Nanobody designs against 3-dehydroquinate dehydratase

The starting design was a nanobody set against the shikimate-pathway enzyme 3-dehydroquinate dehydratase. Its structures and outcomes were all computed, so every effect on binding is a prediction.

Target sequence: MNNILVINGPNLNLLGKREPDIYGNITLENINQKIKLHFKNEDLKIDFFQSNEEGKIIDKIIESEKKYNAIVINPAAYSHYSIAILDAMRSINIPVVEVHLSNIYKREEYRKKSVTAEASLGVISGFGYYGYIMAIEFILNNLVRER

Starting nanobody, numbered sequentially rather than by an antibody scheme: QVQLVESGGGLVQAGDSLRLSCAASGRTDNTIEMGWFRQALGKEREFVAVIFLEGGTTYYTDSVKGRFTISRDNAKNTVYLQMNSLKPEDTAVYYCARDEDVDRLRDNPGLDWDYWGQGTQVTVSS

In silico complex, binder last:
């Protein structure tokens, strides 16, 4: 059985509460349900964690190494400035795939760079909730199948 | 509701300094970042500076680096823009903005931020 942890950063718990022009009616709970349903027939356990607190995300990353085969993380705003999350990601030996719902390359210059990407196996940006599914598919088919 | 009130604009001469203030009121508990944008006559609104409220990390557009400093007074929910060595090219309406960064999928540049002030005019004469 493969164990994957999905981590979501600040304010992602507010998804679906405002009328964004694209993808605005989907809550974080809806996203998590879509992910579980997509993989329901796989020998896979997917756990979900969300926090607005940098320290709780760091602790979750570090404790995950002994419990999970891989992490899928959407660090939200922390992608752009959190050296502490970057260092936490560097400290573990399991792969971390980074996801952004939006296309960060359409934002202000400082938002086009992800500090955490340096420790990420790869980055998926701009495909909405399906980015999480893409990350997990990659992990299953390329990284954990030989366990 | 969230309100942003800018102050401190005015007319100054090249080389002078000016300090803008932005007072935020209403719900502030989901704020990720606050920043300054500016719009010169006949031009699009452009990013100037940002401060991430957790940790205090700042970023600046290249044309103001070394001259402008963004800072925050946590006790007053106020963000400042210290503008030194002002140039005529800095003449613009300066807007304070606040973002909760819900990772929105927006295609409308310069309108991605959640809340905006009314703006304060800065005019730098040569």
């Amino acid at each position: 059985m493969n164990n994957i942890l999905v981590i979501n950063g600040p304010n992602l718990n507010l998804l679906g509460k405002r009328e964004p022009d694209i993808y605005g009616n989907i809550t974080l709970e809806n996203i998590n349900q879509k992910i579980k349903l997509h993989f329901k027939n796989e020998d896979l356990k997917i756990d979900f964690f969300q926090s607005n607190e940098e320290g709780k995300i760091i602790d979750k990353i570090i404790e995950s190494e002994k419990k999970y085969n891989a992490i899928v993380i959407n660090p939200a705003a922390y992608s752009h400035y959190s050296i502490a999350i970057l260092d936490a990601m560097r400290s573990i030996n399991i792969p971390v795939v980074e996801v952004h719902l939006s296309n960060i390359y359409k934002r202000e210059e400082y938002r086009k760079k992800s500090v955490t990407a340096e420790a990420s196996l790869g980055v998926i940006s701009g495909f909405g909730y399906y980015g999480y599914i893409m990350a997990i598919e990659f992990i299953l088919n390329n990284l954990v199948r030989e366990r | 509701q969230v309100q942003l009130v800018e102050s401190g604009g005015g007319l100054v001469q090249a080389g002078d300094s000016l300090r803008l203030s932005c007072a935020a009121s209403g719900r502030t508990d989901n704020t990720i970042e606050m920043g300054w944008f500016r719009q010169a006559l006949g031009k699009e609104r452009e990013f100037v500076a940002v401060i991430f409220l957790e940790g205090g990390t700042t970023y600046y557009t290249d044309s103001v680096k070394g001259r402008f400093t963004i800072s925050r007074d946590n006790a007053k929910n106020t963000v400042y823009l210290q503008m030194n060595s002002l140039k005529p090219e800095d003449t613009a309406v300066y807007y304070c903005a606040r973002d909760e960064d819900v990772d929105r999928l927006r295609d409308n540049p310069g309108l991605d931020w959640d809340y905006w002030g009314q703006g304060t005019q800065v005019t730098v004469s040569s």

Binder CDR1 lay against target N11 and L14, with its E33 reaching target Y110 and R111. CDR2 covered target Y81 and Y110. The acidic CDR3 formed salt bridges to target R18, K106, R107 and R111, while its D103 hydrogen-bonded to target N74, L101 and S102. Each step changed the binder and was compared with the baseline, the best design up to then.

With Y59N/D114Q, engagement with the target was predicted to be impaired. In CDR2, N59 still touched target Y110 but lacked the tyrosine's hydrogen bond to the target H80 backbone. In CDR3, neutral Q114 gave up a salt bridge to target R18. Either loss could have mattered.

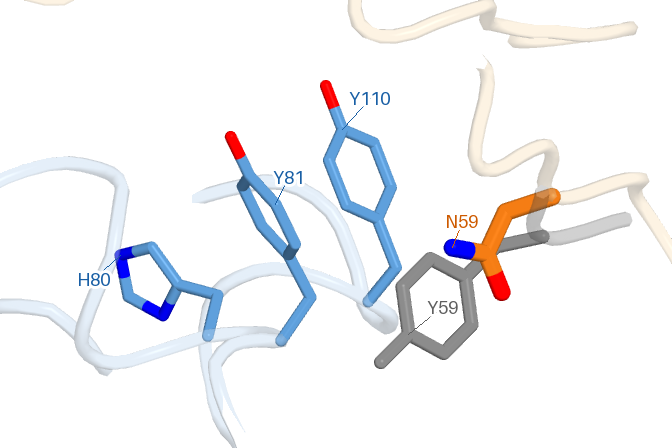
Y59N near target H80, Y81 and Y110, with the old side chain gray, the new one orange and target residues blue. Here and below, any dashes link polar atoms that lie close in one sampled model; the text goes by what most predictions agree on, which may be fewer bonds.

With L105V/D107Y/D114E in CDR3, the binder was expected to bind much as before, and the baseline stayed. The shorter V105 lost the leucine's packing against target I22 and Y23, Y107 lost a salt bridge to target K106, and E114 left target R18 to sit near the like-charged E19. The contacts did not explain why this cost so little.

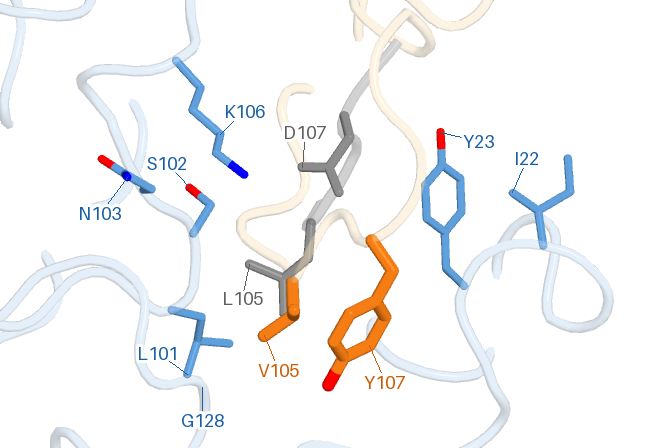
L105V and D107Y near target I22, Y23 and K106.

F52Q/V102W/W113R was predicted to be strongly affinity-reducing. The model could not place this variant reliably. Previously, binder F52 had rested against target Y81 and Y110, V102 against target L14 and L15, and W113 against target E108. Lost aromatic surface or added bulk might have been responsible.

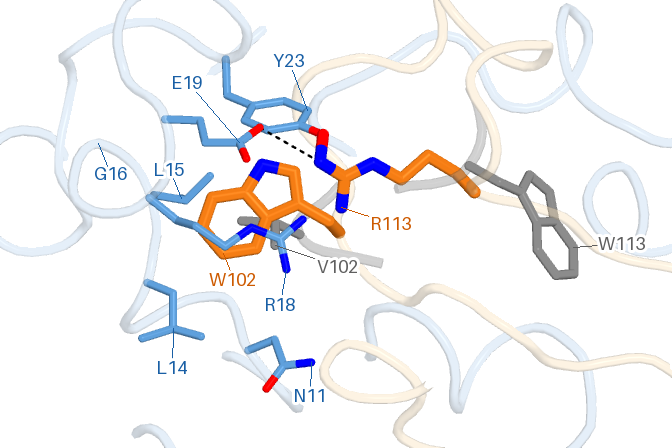
V102W and W113R, with target L14, L15, R18 and Y23.

On taking D103R/L105Y/D114L, the binder's modelled engagement was severely impaired, and its position became uncertain. Arginine put a long, positive side chain where aspartate had hydrogen-bonded to target N74, L101 and S102. That seemed a poor fit, though the other changes also disturbed residues that had met target I22, Y23 and R18.

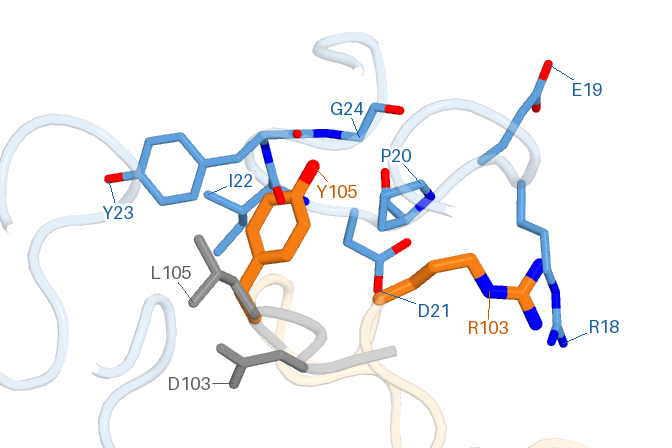
D103R and L105Y laid onto the baseline pose, near target R18, I22 and Y23.

With T57V/E100L, the binder was predicted to bind more tightly, and this became the baseline. In CDR2, V57 kept threonine's contact with target Y81, offering the ring a methyl in place of a hydroxyl. In CDR3, L100 retained the backbone hydrogen bond to target N11 and exchanged a salt bridge to target R18 for packing against target Y23. Binder R27, D29 and N30 now engaged that arginine, which may have offset the exchange.

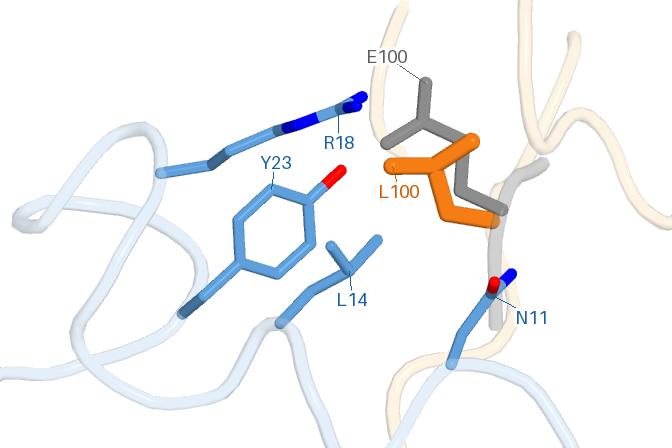
E100L among target N11, L14, R18 and Y23.

V50S/P109V came out as affinity-reducing in the model. In CDR2, S50 replaced valine's nonpolar contact with target Y110 by a hydrogen bond, perhaps a poor trade beside an aromatic ring. Binder P109 had only grazed target K106 and valine made no lasting contact, but removing proline could have loosened CDR3.

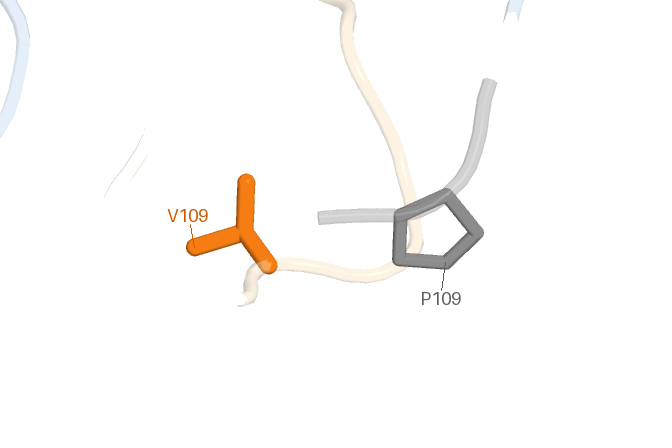
P109V with the old binder laid onto the new pose and no target residue close enough to draw.

After F52E/Y59W/D103S, predicted engagement was greatly impaired, and no dependable pose emerged. E52 brought charge to a position facing target Y81 and Y110, and W59 added bulk beside the latter. S103 lacked the charge and reach of the aspartate that had bonded to target N74, L101 and S102. The three effects could not be separated.

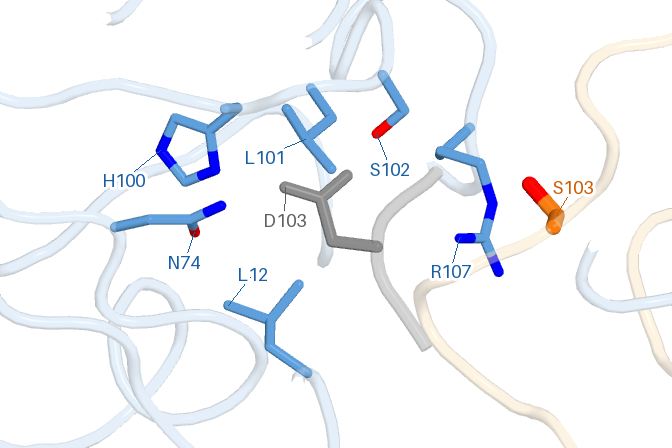
D103S laid onto the baseline pose, near target N74, H100, L101 and S102.

With F52L/L100D, the binder was expected to bind less tightly. L52 reached target Y81 but no longer Y110. D100 kept the backbone bond to target N11, yet lost the packing against target Y23 without gaining a salt bridge. Reduced cover over the target's tyrosines was a plausible cause.

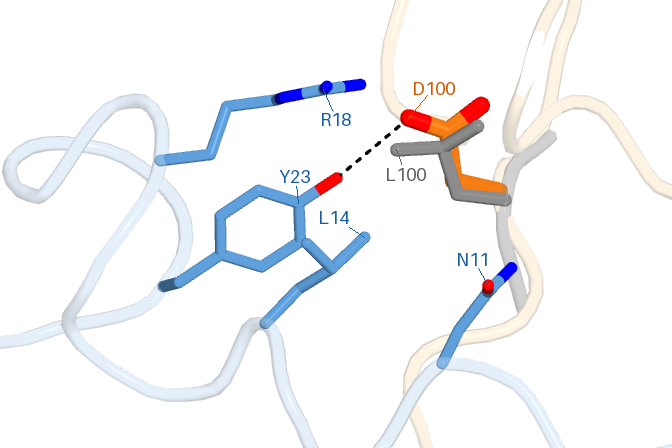
L100D beside target N11, L14, R18 and Y23.

G55V/Y59F in CDR2 was predicted to be affinity-enhancing and was carried forward. Glycine had made no consistent contact, whereas V55 leaned against target Y81. F59 stayed on target Y110 while giving up the bond to the target H80 backbone. Binder E54 also left target Y78 and the like-charged target E54. Added nonpolar contact and less repulsion may both have helped.

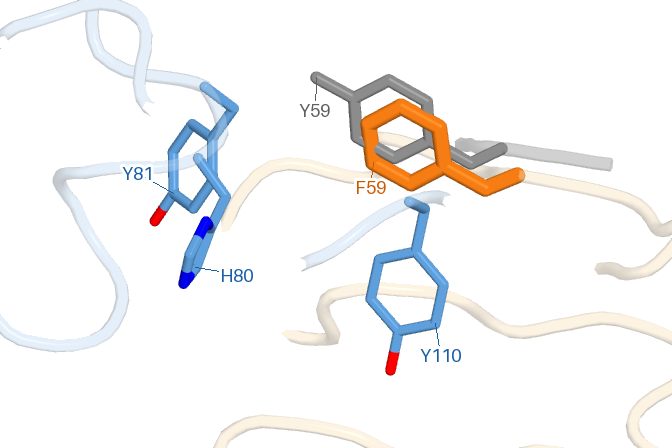
Y59F near target H80, Y81 and Y110.

With N30D/R104Y, modelled engagement was impaired. In CDR1, D30 formed a salt bridge to target R18, but binder D29 lost its own, and position 30 no longer touched target L14. In CDR3, Y104 lay against target I22 and Y23 as arginine had, without its hydrogen bond to the I22 backbone. The new charge seemed merely to displace an existing pairing.

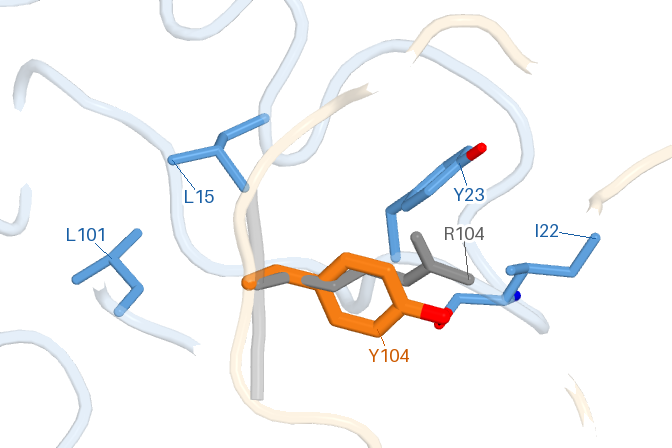
R104Y near target L15, I22, Y23 and L101.

With D101V/R104Y/L105P, the binder was predicted to bind more strongly, and this became the baseline. CDR3 settled differently. Position 101 left target A77 and its salt bridge to target R111, and as valine nestled against target N11, L15 and Y23. Y104 now met target L15 and Y23 and bonded to the Y23 backbone, while position 105 moved from target G128 to L101 and S102. Since R104Y had also appeared in the previous step, its value probably depended on its neighbors.

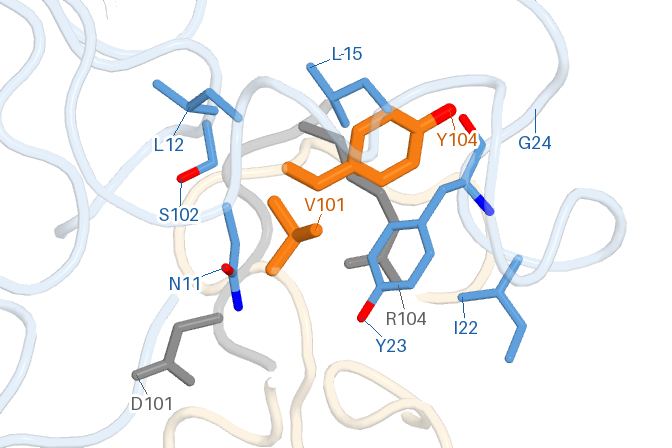
R104Y and D101V among target N11, L15, I22 and Y23.

R27Y/V102D was computed to be affinity-reducing. Binder V102 by now sat against target A77 and R111, and aspartate there added a salt bridge to R111 and a hydrogen bond to target H80. However, Y27 lost arginine's contact with target R18, and binder D29 let go of it too. That loss in CDR1, or the cost of burying a charge, may have outweighed the new bonds.

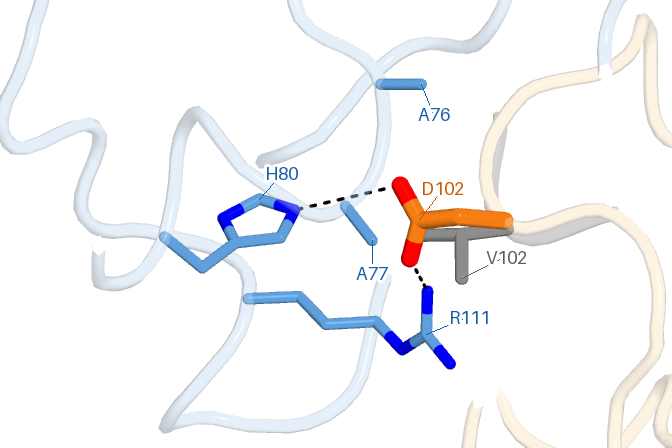
V102D beside target A76, A77, H80 and R111.

When the binder took on N30A/E33N in CDR1, predicted engagement was heavily impaired. A30 lost asparagine's backbone bond to target N11 and its contact with target L14. Shorter and uncharged, N33 lost glutamate's hydrogen bond to target Y110 and salt bridge to target R111. CDR3 contacts with target N11 and Y23 also slipped, suggesting that CDR1 helped seat the longer loop.

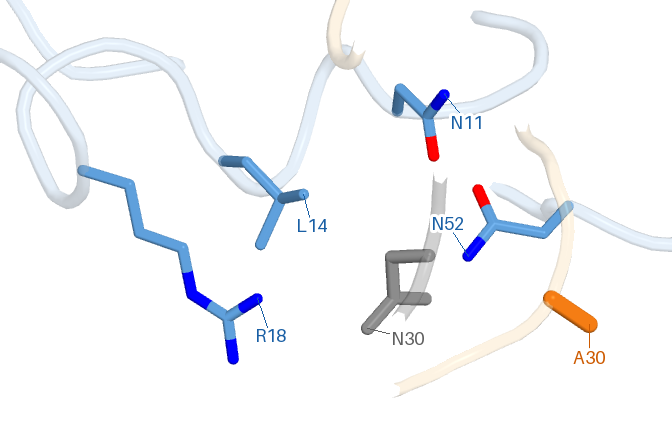
N30A near target N11, L14, R18 and N52.

With F59Y/V101D/Y104R, the binder was expected to bind more weakly. These reversions restored bonds from Y59 to target H80, D101 to target R111 and R104 to target I22. They also removed valine's packing against target N11, L15 and Y23 and tyrosine's against L15, so the nonpolar arrangement appeared preferable.

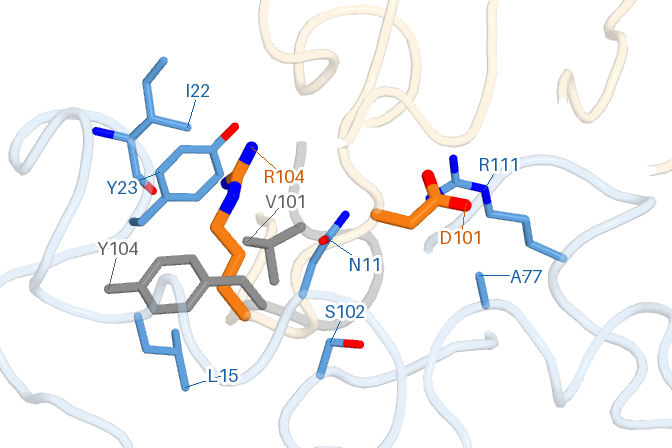
Y104R and V101D among target L15, I22, Y23, A77 and R111.

F59Y/L100E was predicted to be roughly affinity-neutral and was not kept. Y59 regained its bond to the target H80 backbone. E100 kept leucine's backbone bonds to target N11 and Y23 but lost its packing against Y23. It paired with target R18, close to the like-charged target E19, as binder D29 released that arginine. Gains and losses may have cancelled.

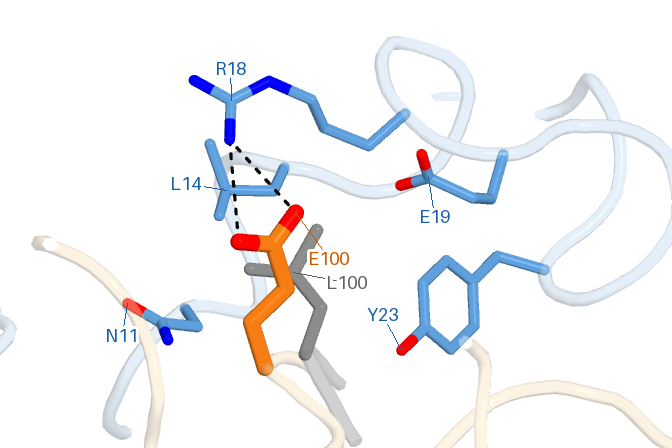
L100E beside target N11, L14, R18, E19 and Y23.

With V57F/F59K, computed engagement was impaired. F57 still touched target Y81 and K59 still touched target Y110, while binder F52 lost target A77. These similar contacts explained little, though phenylalanine may have crowded the site, or lysine may have covered the tyrosine less well than a ring.

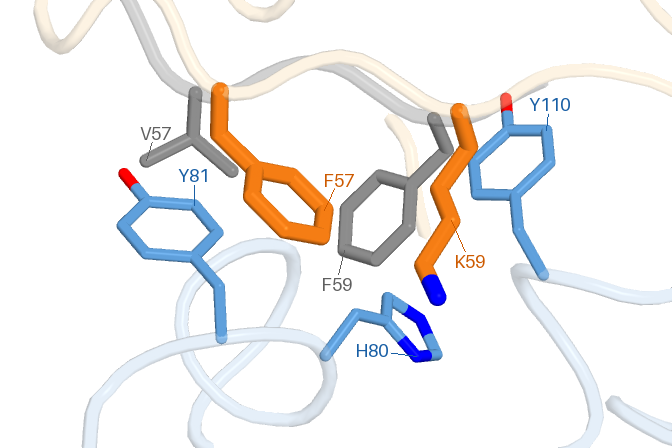
F59K and V57F near target H80, Y81 and Y110.

With F52L/D103E, the binder was predicted to bind less tightly. L52 kept target Y81 but lost target A77 and Y110. E103 preserved the charge and bonded to target H100 and the L101 backbone, yet lost aspartate's bonds to target N74 and S102. One extra methylene apparently altered the fit, though leucine could also account for the decline.

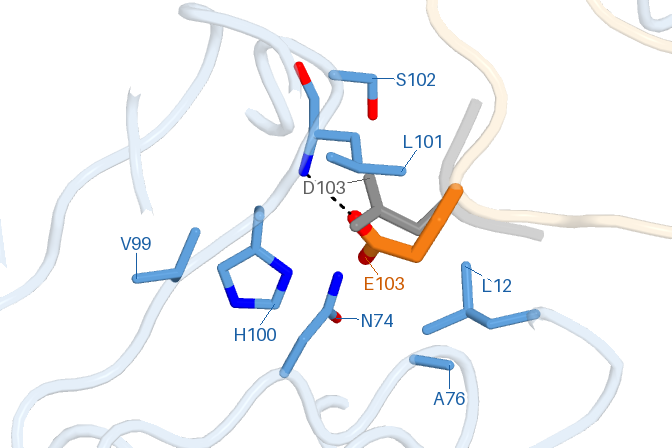
D103E among target L12, N74, H100, L101 and S102.

Y104Q/Y115R in CDR3 was about affinity-neutral in the model, leaving the baseline in place. Q104 stayed against target Y23 but lost target L15, and its backbone bonded to target S102. R115 replaced tyrosine's hydrogen bond and packing at target E19 with salt bridges to target E19 and D21, possibly compensating.

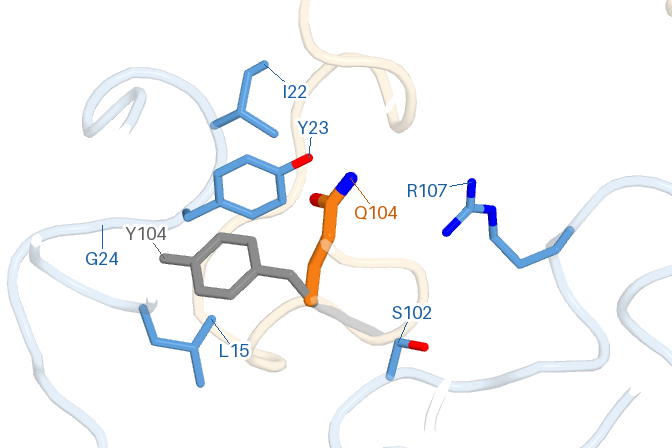
Y104Q near target L15, I22, Y23 and S102.

The best design overall carried G55V/T57V/Y59F/E100L/D101V/R104Y/L105P. It had a confidently modelled interface and was predicted to bind far better than the start.

Final sequence: QVQLVESGGGLVQAGDSLRLSCAASGRTDNTIEMGWFRQALGKEREFVAVIFLEVGVTFYTDSVKGRFTISRDNAKNTVYLQMNSLKPEDTAVYYCARDLVVDYPRDNPGLDWDYWGQGTQVTVSS

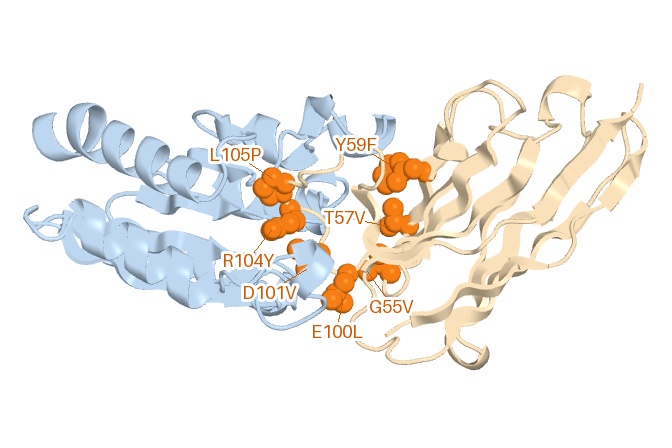
The final complex, with the target pale blue, the binder pale orange and side chains that differ from the start as orange spheres.

The predictions favored nonpolar cover over two parts of the target, although changes always came in groups and individual credit remained an inference. Around target Y81 and Y110, they favored binder F52, valines at 50, 55 and 57, and phenylalanine or tyrosine at 59. Around target L14, L15 and Y23, they favored binder L100, V101 and Y104, with V102 and P105 completing the loop. Glutamate at 100 and glutamine at 104 were tolerated alongside other changes.

The favored polar contacts were specific: binder D103 with target N74, L101 and S102, binder E33 with target Y110 and R111, and binder N30 with target N11. Every variant that replaced one of these or F52 was predicted to bind worse. The predictions also argued against small polar or charged residues over the target's tyrosines, and against aspartate at binder positions 100 to 102, even where it gained a salt bridge to target R111.